The target was a Bacterial toxin 44 domain-containing protein, with the sequence: MKYYPYAPPDVSLDKNMEEAKSQSKLPSALLFYGWFYLKVRNKGDWDFKQGQSQYESFGNFHYGAVGTAAGIPAEVLLRAAGAAQRVAGTTSENFNNWWSESPYGDDPVDQVWITAGIEYAKSKGY

The starting design was a 75-residue minibinder: DEDEEEKELVKLGAKAEKKLSKSPTSSTVVAAMEEIVKSSSGRRGYVFIAVMLLTEAKVSGDDMMAFFEAAFKNQ

Structure prediction before any mutation:
Amino acid sequence: MKYYPYAPPDVSLDKNMEEAKSQSKLPSALLFYGWFYLKVRNKGDWDFKQGQSQYESFGNFHYGAVGTAAGIPAEVLLRAAGAAQRVAGTTSENFNNWWSESPYGDDPVDQVWITAGIEYAKSKGY
Amino acid sequence: DEDEEEKELVKLGAKAEKKLSKSPTSSTVVAAMEEIVKSSSGRRGYVFIAVMLLTEAKVSGDDMMAFFEAAFKNQ
């Protein structure tokens, strides 16, 4: 059994992956990345851990999966996650920086869950 | 607040798109994102988007660090 983290009720990752793939057809990368940010940002529709830390692993898994379904390369997803942590002030010097080496300023555990989500989407044919 | 960030991103995105669609290099991405980052209301979103664009354009880590320092050293 592959890692599938504890998920909130009434959330369909597979439906969200199809939505992200559809949105990746926007006419420019900037428009698409803007849309993606608005979904995954704090208090966005795809922020599953807001006030509920038990969904943190699912949030990272979901982020990796929907990003991959949209055709975003893994390195882009992983570095962007680190950048978000640095802007939020939730990084550590032991986690490197988003412009350098893994884990790009992100907690290594979060990076593992993002990678698992990437692999999940690939296993579904993305 | 989130509604304002969304409107800002849409407005500025169209402006920056012309620079990026022609020839995305480290310098053109930096120039486009510096224009967007001057807006304080969208700074967090613009960092996220900038990292995605710079990484996709295969900008070097040194240029990424220079962008971050130039864009955010007076935060």

The site on the target was mostly helical. It included a stretch bearing Leu30, Tyr33, Tyr37 and Leu38, another running from Glu75 to Val87, and loop residues such as Arg41, Trp98 and Trp99. All complexes described here were modeled, and all binding outcomes were predicted from those models, not measured. Each step changed the best binder so far, called the reference. The first reference was the starting design, which could not be placed on the target with confidence.

The first step combined E5A in helix 1 with F48M in helix 3, and the call was that predicted binding was flat. Neither removing the acid nor exchanging the ring for a flexible chain left the binder with a reliable pose, so there were no contacts to compare. The starting design remained the reference.

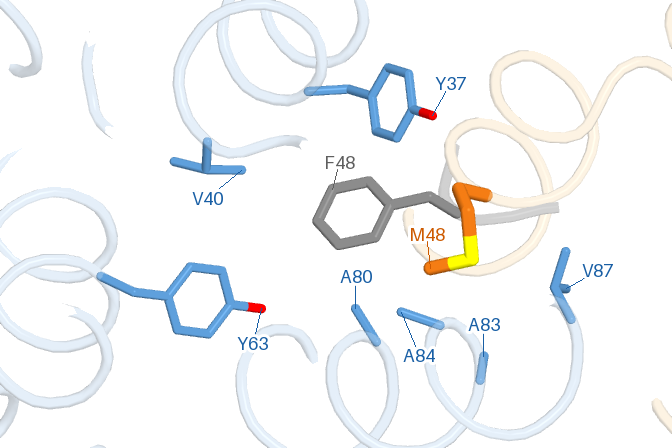
F48M is shown near target Tyr37, Val40 and Tyr63, with the old side chain gray, the new one orange and target residues blue. Here and below, any dashes link polar atoms that lie close in one sampled model; the text goes by what most predictions agree on, which may be fewer bonds.

All told, the next variant, G13T, was predicted to bind more strongly. The binder now had a defined pose, with Thr13 of helix 1 resting against target Leu30. Glycine offers no side chain to a neighboring leucine, and threonine probably supplied some of the missing nonpolar surface. The change was carried forward.

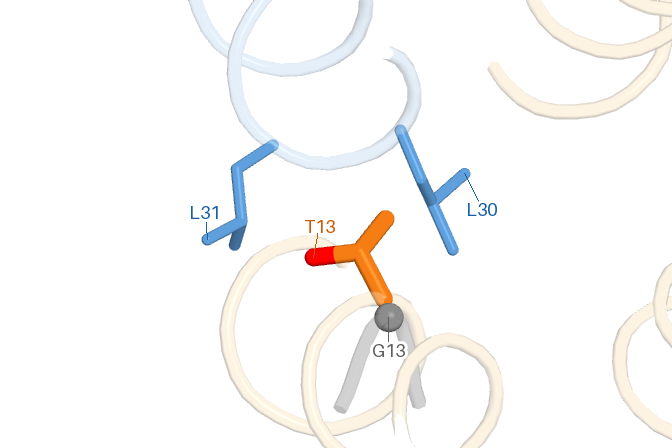
G13T is shown beside target Leu30 and Leu31.

With E6K in place, predicted binding was weaker than for the reference. Lysine lay against target Leu38, as glutamate had, but binder Glu17 lost its packing with target Ser28, and binder Phe48 with target Val40. Reversing a charge near target Arg41 may have shifted helix 1. Glu6 was retained.

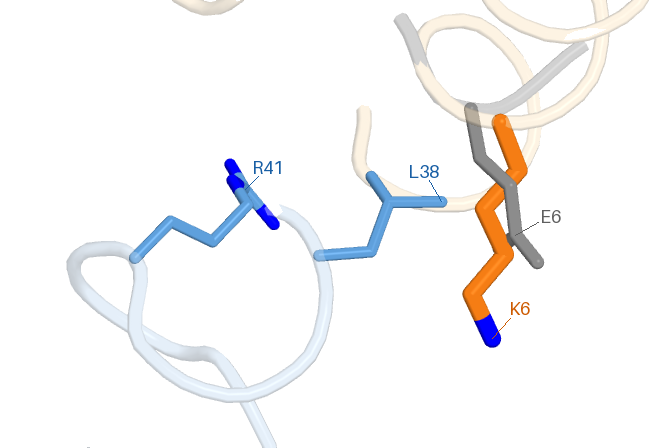
E6K is shown with target Leu38 and Arg41.

For E6R, L9Q, G45P and F68Y together, the prediction was essentially unchanged binding. In helix 1, positions 6 and 9 traded their packing around target Leu38 for glancing contacts. Binder Pro45, however, settled against target Tyr37, Thr13 reached target Leu31, and Tyr68 stayed on target Trp98. Gains may have offset losses, and the reference stood.

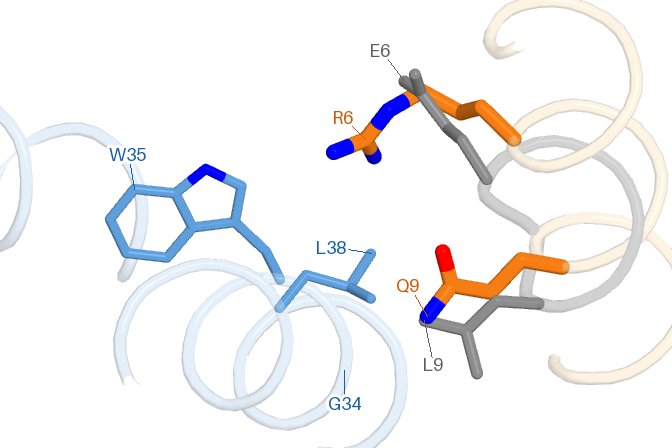
L9Q and E6R are shown near target Gly34, Trp35 and Leu38, with the old binder superimposed on the new pose.

Overall, the variant carrying T13S, R44E, M65K and F68Y was expected to bind no differently. Binder positions 13, 44 and 65 kept their respective target partners, Leu30, Val87 and Trp99. In helix 4, Tyr68 extended from target Trp98 to Arg86 and Trp99. The wider contact brought no net benefit in this combination, and none of the changes was kept.

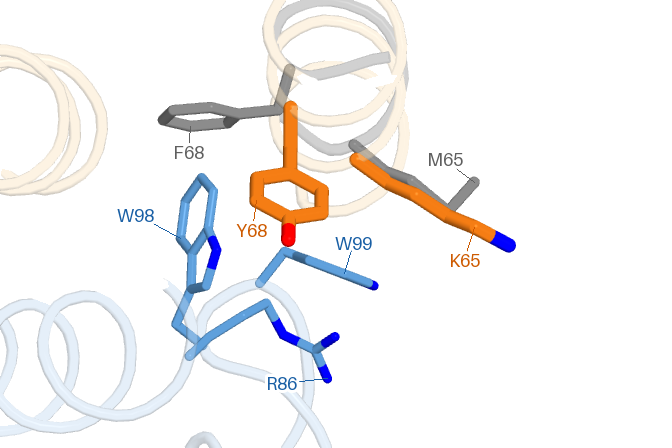
F68Y and M65K are shown with target Arg86, Trp98 and Trp99.

With E6L, G45Y, V47N and V51L introduced, modeled binding was far weaker, and the pose became uncertain. In the reference, binder Val47 had lain against target Val87 and Trp98, and Val51 had fitted among target Arg79, Ala80, Ala83 and Trp98. A polar amide or extra bulk could have disrupted this close-fitting face of helix 3, although no single change could be blamed. The set was discarded.

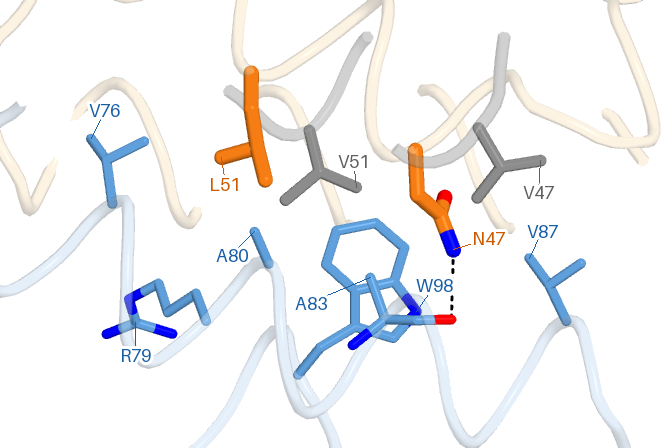
V51L and V47N are shown among target Ala80, Ala83, Val87 and Trp98.

The computed call for E2W with G61L was that binding went down. Binder Glu2 had made a salt bridge to target Lys43 and a backbone hydrogen bond to Arg41. Tryptophan touched both residues but made neither bond, a plausible cost. In helix 4, Leu61 only grazed target Arg79 and Trp99, while binder Met64 lost its contact with Trp99. Both changes were dropped.

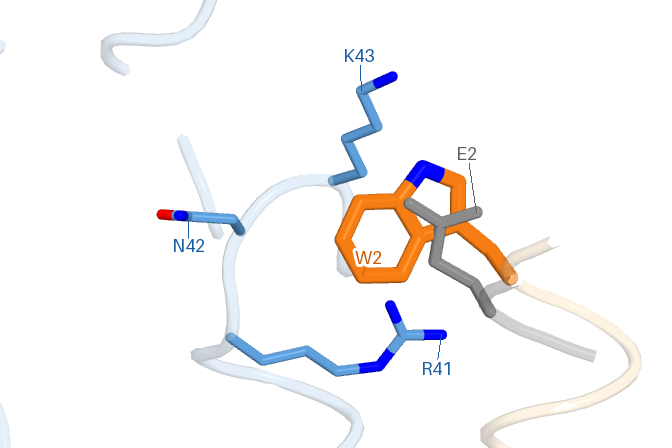
E2W is shown near target Arg41, Asn42 and Lys43.

Taken together, E5R, T13R, E17P and F48L gave a variant predicted to bind far more weakly. It had no dependable pose and was set aside. Binder Glu5 had paired with target Arg41 and hydrogen-bonded to Tyr37, Thr13 had met target Leu30, and Glu17 had hydrogen-bonded to target Ser28. Binder Phe48 had sat among target Phe36, Tyr37, Val40, Tyr63 and Ala80. The reversed charge, the bulky arginine, the proline within a helix and the lost ring could each have contributed.

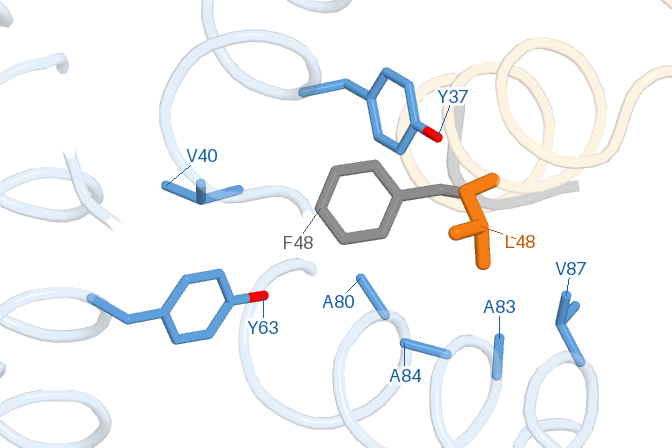
F48L is shown among target Tyr37, Val40, Tyr63 and Ala80.

With M65K alone, predicted binding was stronger, and this variant became the reference. Both side chains lay against target Trp99, so the contacts did not explain the gain. Lysine can rest its methylenes on an indole and bring its charge near the ring, which may have helped. Its companion changes had perhaps masked this benefit in the fifth step.

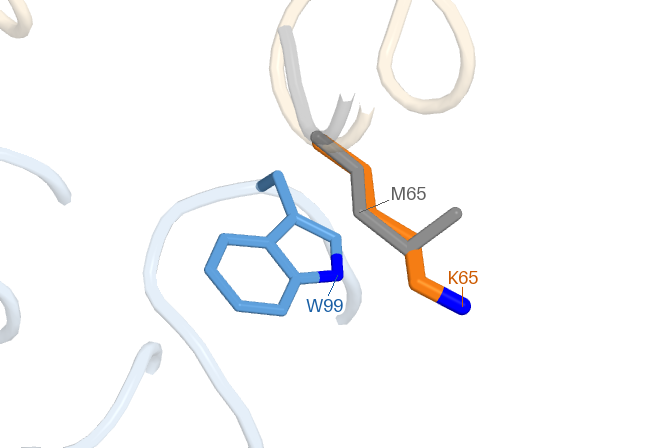
M65K is shown beside target Trp99.

For E2Q with E17L, the prediction was a fall in binding. Binder position 2 lost its faint contact with target Arg41 and Lys43, and position 17 moved from target Ser28 and Leu31 to Leu30. Binder Leu9 also came away from target Leu38, suggesting that helix 1 was seated less well. The reference was unchanged.

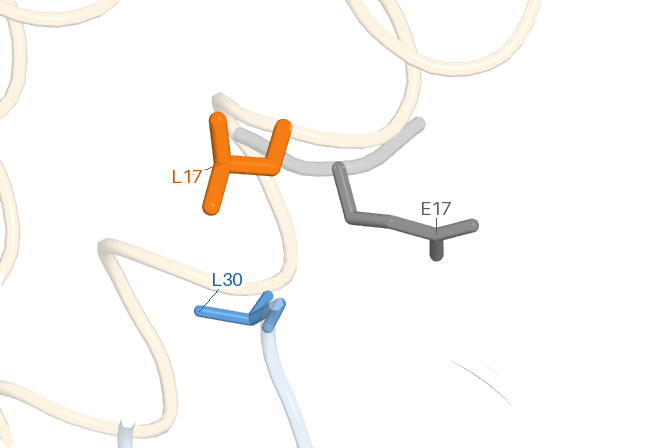
E17L is shown with target Leu30, the old binder overlaid on the new pose.

On balance, the E17Y and R44M variant was expected to bind more weakly, and it was not kept. Binder Tyr17 touched target Ser28 and exchanged Leu31 for Leu30. In helix 3, Met44 reached target Tyr37, Ala84 and Ala88 as well as Val87. The broader packing left the decline unexplained, though this step and the previous one had both removed Glu17.

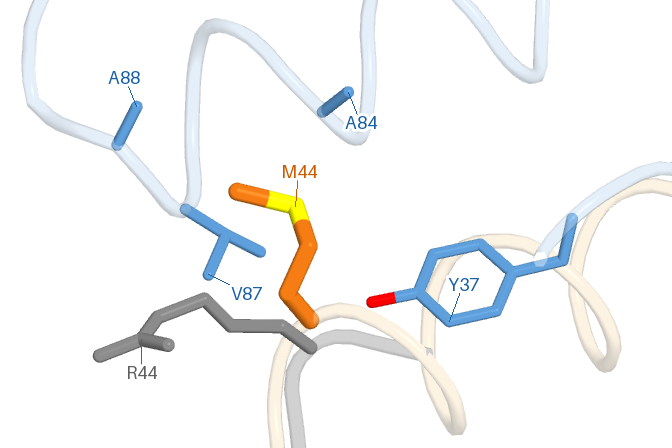
R44M is shown with target Tyr37, Ala84, Val87 and Ala88.

With E6D and K65E in place, computed binding was weaker than for the reference. Binder Asp6 kept the salt bridge to target Arg41 and added a hydrogen bond to Tyr37, while Glu65 stayed against target Trp99. The cost may have come from putting a negative charge by an electron-rich ring, or from the poor helix propensity of aspartate. Neither change went forward.

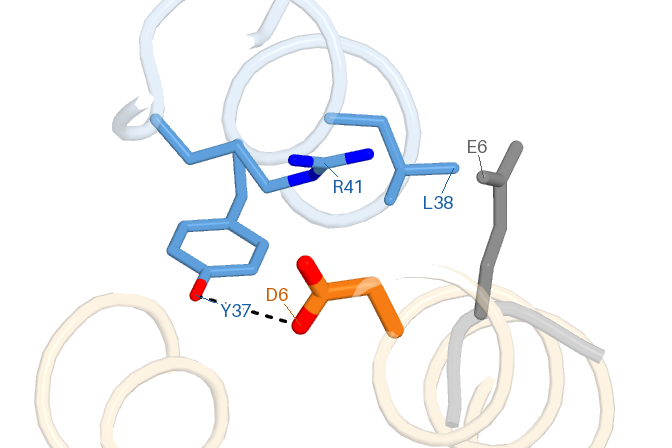
E6D is shown with target Tyr37, Leu38 and Arg41.

The call for E2D, E6Q, L9Q and L53V was lower predicted binding. Binder Gln6 gave up the salt bridge to target Arg41, and Gln9 replaced packing against target Tyr37 and Leu38 with a hydrogen bond to the Gly34 backbone. The shorter Val53 kept target Tyr33 but lost Ala29 and Leu30. These and other losses apparently outweighed new contacts made by binder Phe68, and the set was rejected.

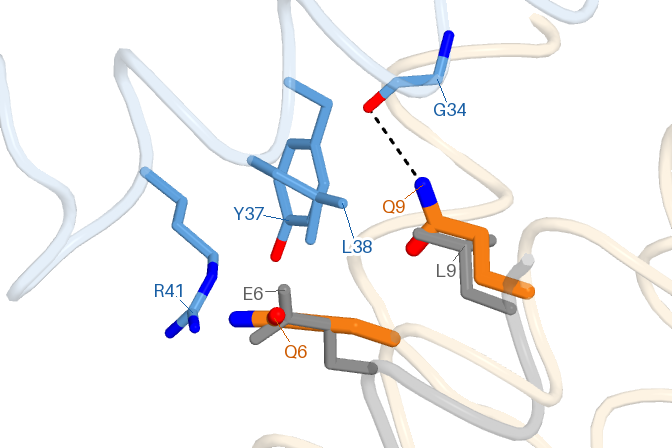
L9Q and E6Q are shown near target Gly34, Tyr37, Leu38 and Arg41.

All told, the L9G variant was modeled as binding more weakly. Binder Leu9 had covered target Tyr37 and Leu38, whereas glycine made no lasting contact. Neighboring Val10 picked up target Gly34 and Leu38, but this seemingly could not make up for the missing side chain or a more flexible helix. Leu9 stayed.

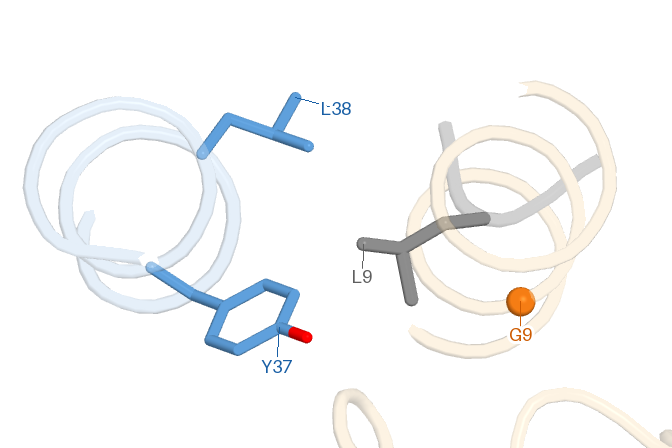
L9G is shown beside target Tyr37 and Leu38.

With S41K, L53Y, T55V and F68Y in place, predicted binding was stronger, and all four were carried forward. In helix 3, Tyr53 offered a ring to the same target residues, Ala29, Leu30 and Tyr33. Val55 replaced a hydroxyl with a methyl against target Glu75, Val76 and Arg79. Binder Tyr68 again spread from target Trp98 to Arg86 and Trp99, while loop position 41 stayed clear of the target.

Contacts also shifted elsewhere: binder Tyr46 met target Tyr37 as Leu9 and Gly45 lost their interactions with it, and binder Phe67 reached target Trp98. Better nonpolar packing was a plausible cause, but the gain could not be assigned to one change, and F68Y had already appeared in two neutral sets.

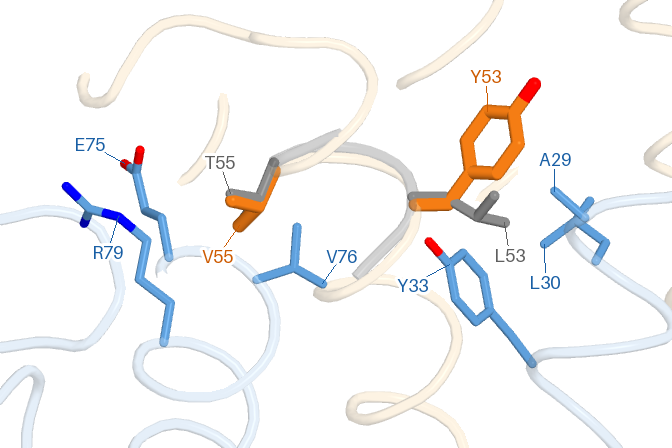
T55V and L53Y are shown with target Ala29, Leu30, Tyr33, Glu75, Val76 and Arg79.

For E2D with T13V, the call was that predicted binding went up, and both were kept. Binder Asp2 formed a salt bridge with target Arg41, where Glu2 had by then had no stable contact. Val13 presented a wholly nonpolar side chain to target Leu30, although binder Glu17 lost its packing against target Ser28. Either change could have supplied the gain.

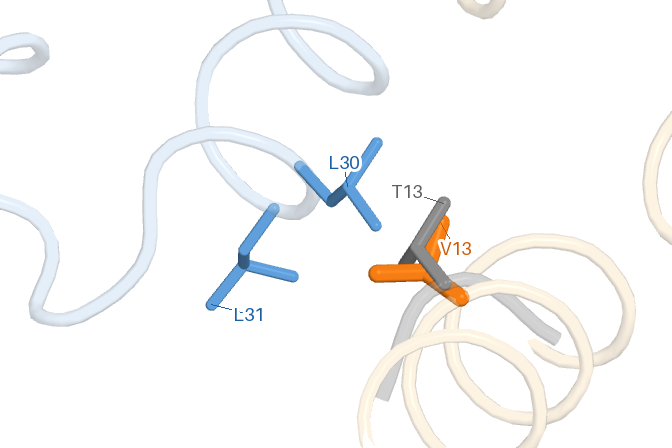
T13V is shown beside target Leu30 and Leu31.

This variant was the best overall, with a confidently modeled interface and far better predicted binding than the start. It carried E2D, G13V, S41K, L53Y, T55V, M65K and F68Y: DDDEEEKELVKLVAKAEKKLSKSPTSSTVVAAMEEIVKSSKGRRGYVFIAVMYLVEAKVSGDDMKAFYEAAFKNQ

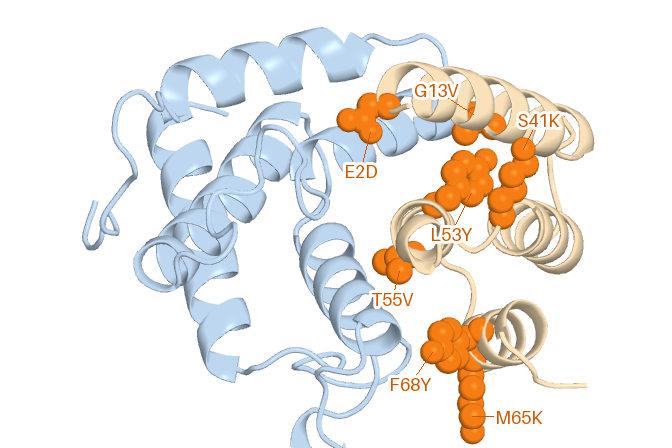
The whole final complex is shown with the target pale blue, the binder pale orange and side chains that differ from the start as orange spheres.

The predictions favored a largely nonpolar helix 3 at the center of the interface. Binder Phe48 sat among the target's aromatic rings, with Ile49, Met52 and Tyr53 around target Tyr33 and compact valines at 47, 51 and 55 along the Glu75 to Val87 stretch. Helix 4 covered target Trp98 and Trp99 with Met64, aromatic rings at 67 and 68, and lysine in preference to methionine at 65. On helix 1, the favored pattern was leucine at 9, a small branched side chain at 13 for target Leu30, glutamate at 17, and acids at 2, 5 and 6 near target Arg41.

The predictions disfavored glycine at binder positions 9 and 13 and lysine at 6. Less certainly, because these changes came in groups, they also argued against an acid at 65, replacement of Glu17 or Phe48, and added polarity at 47 or bulk at 51.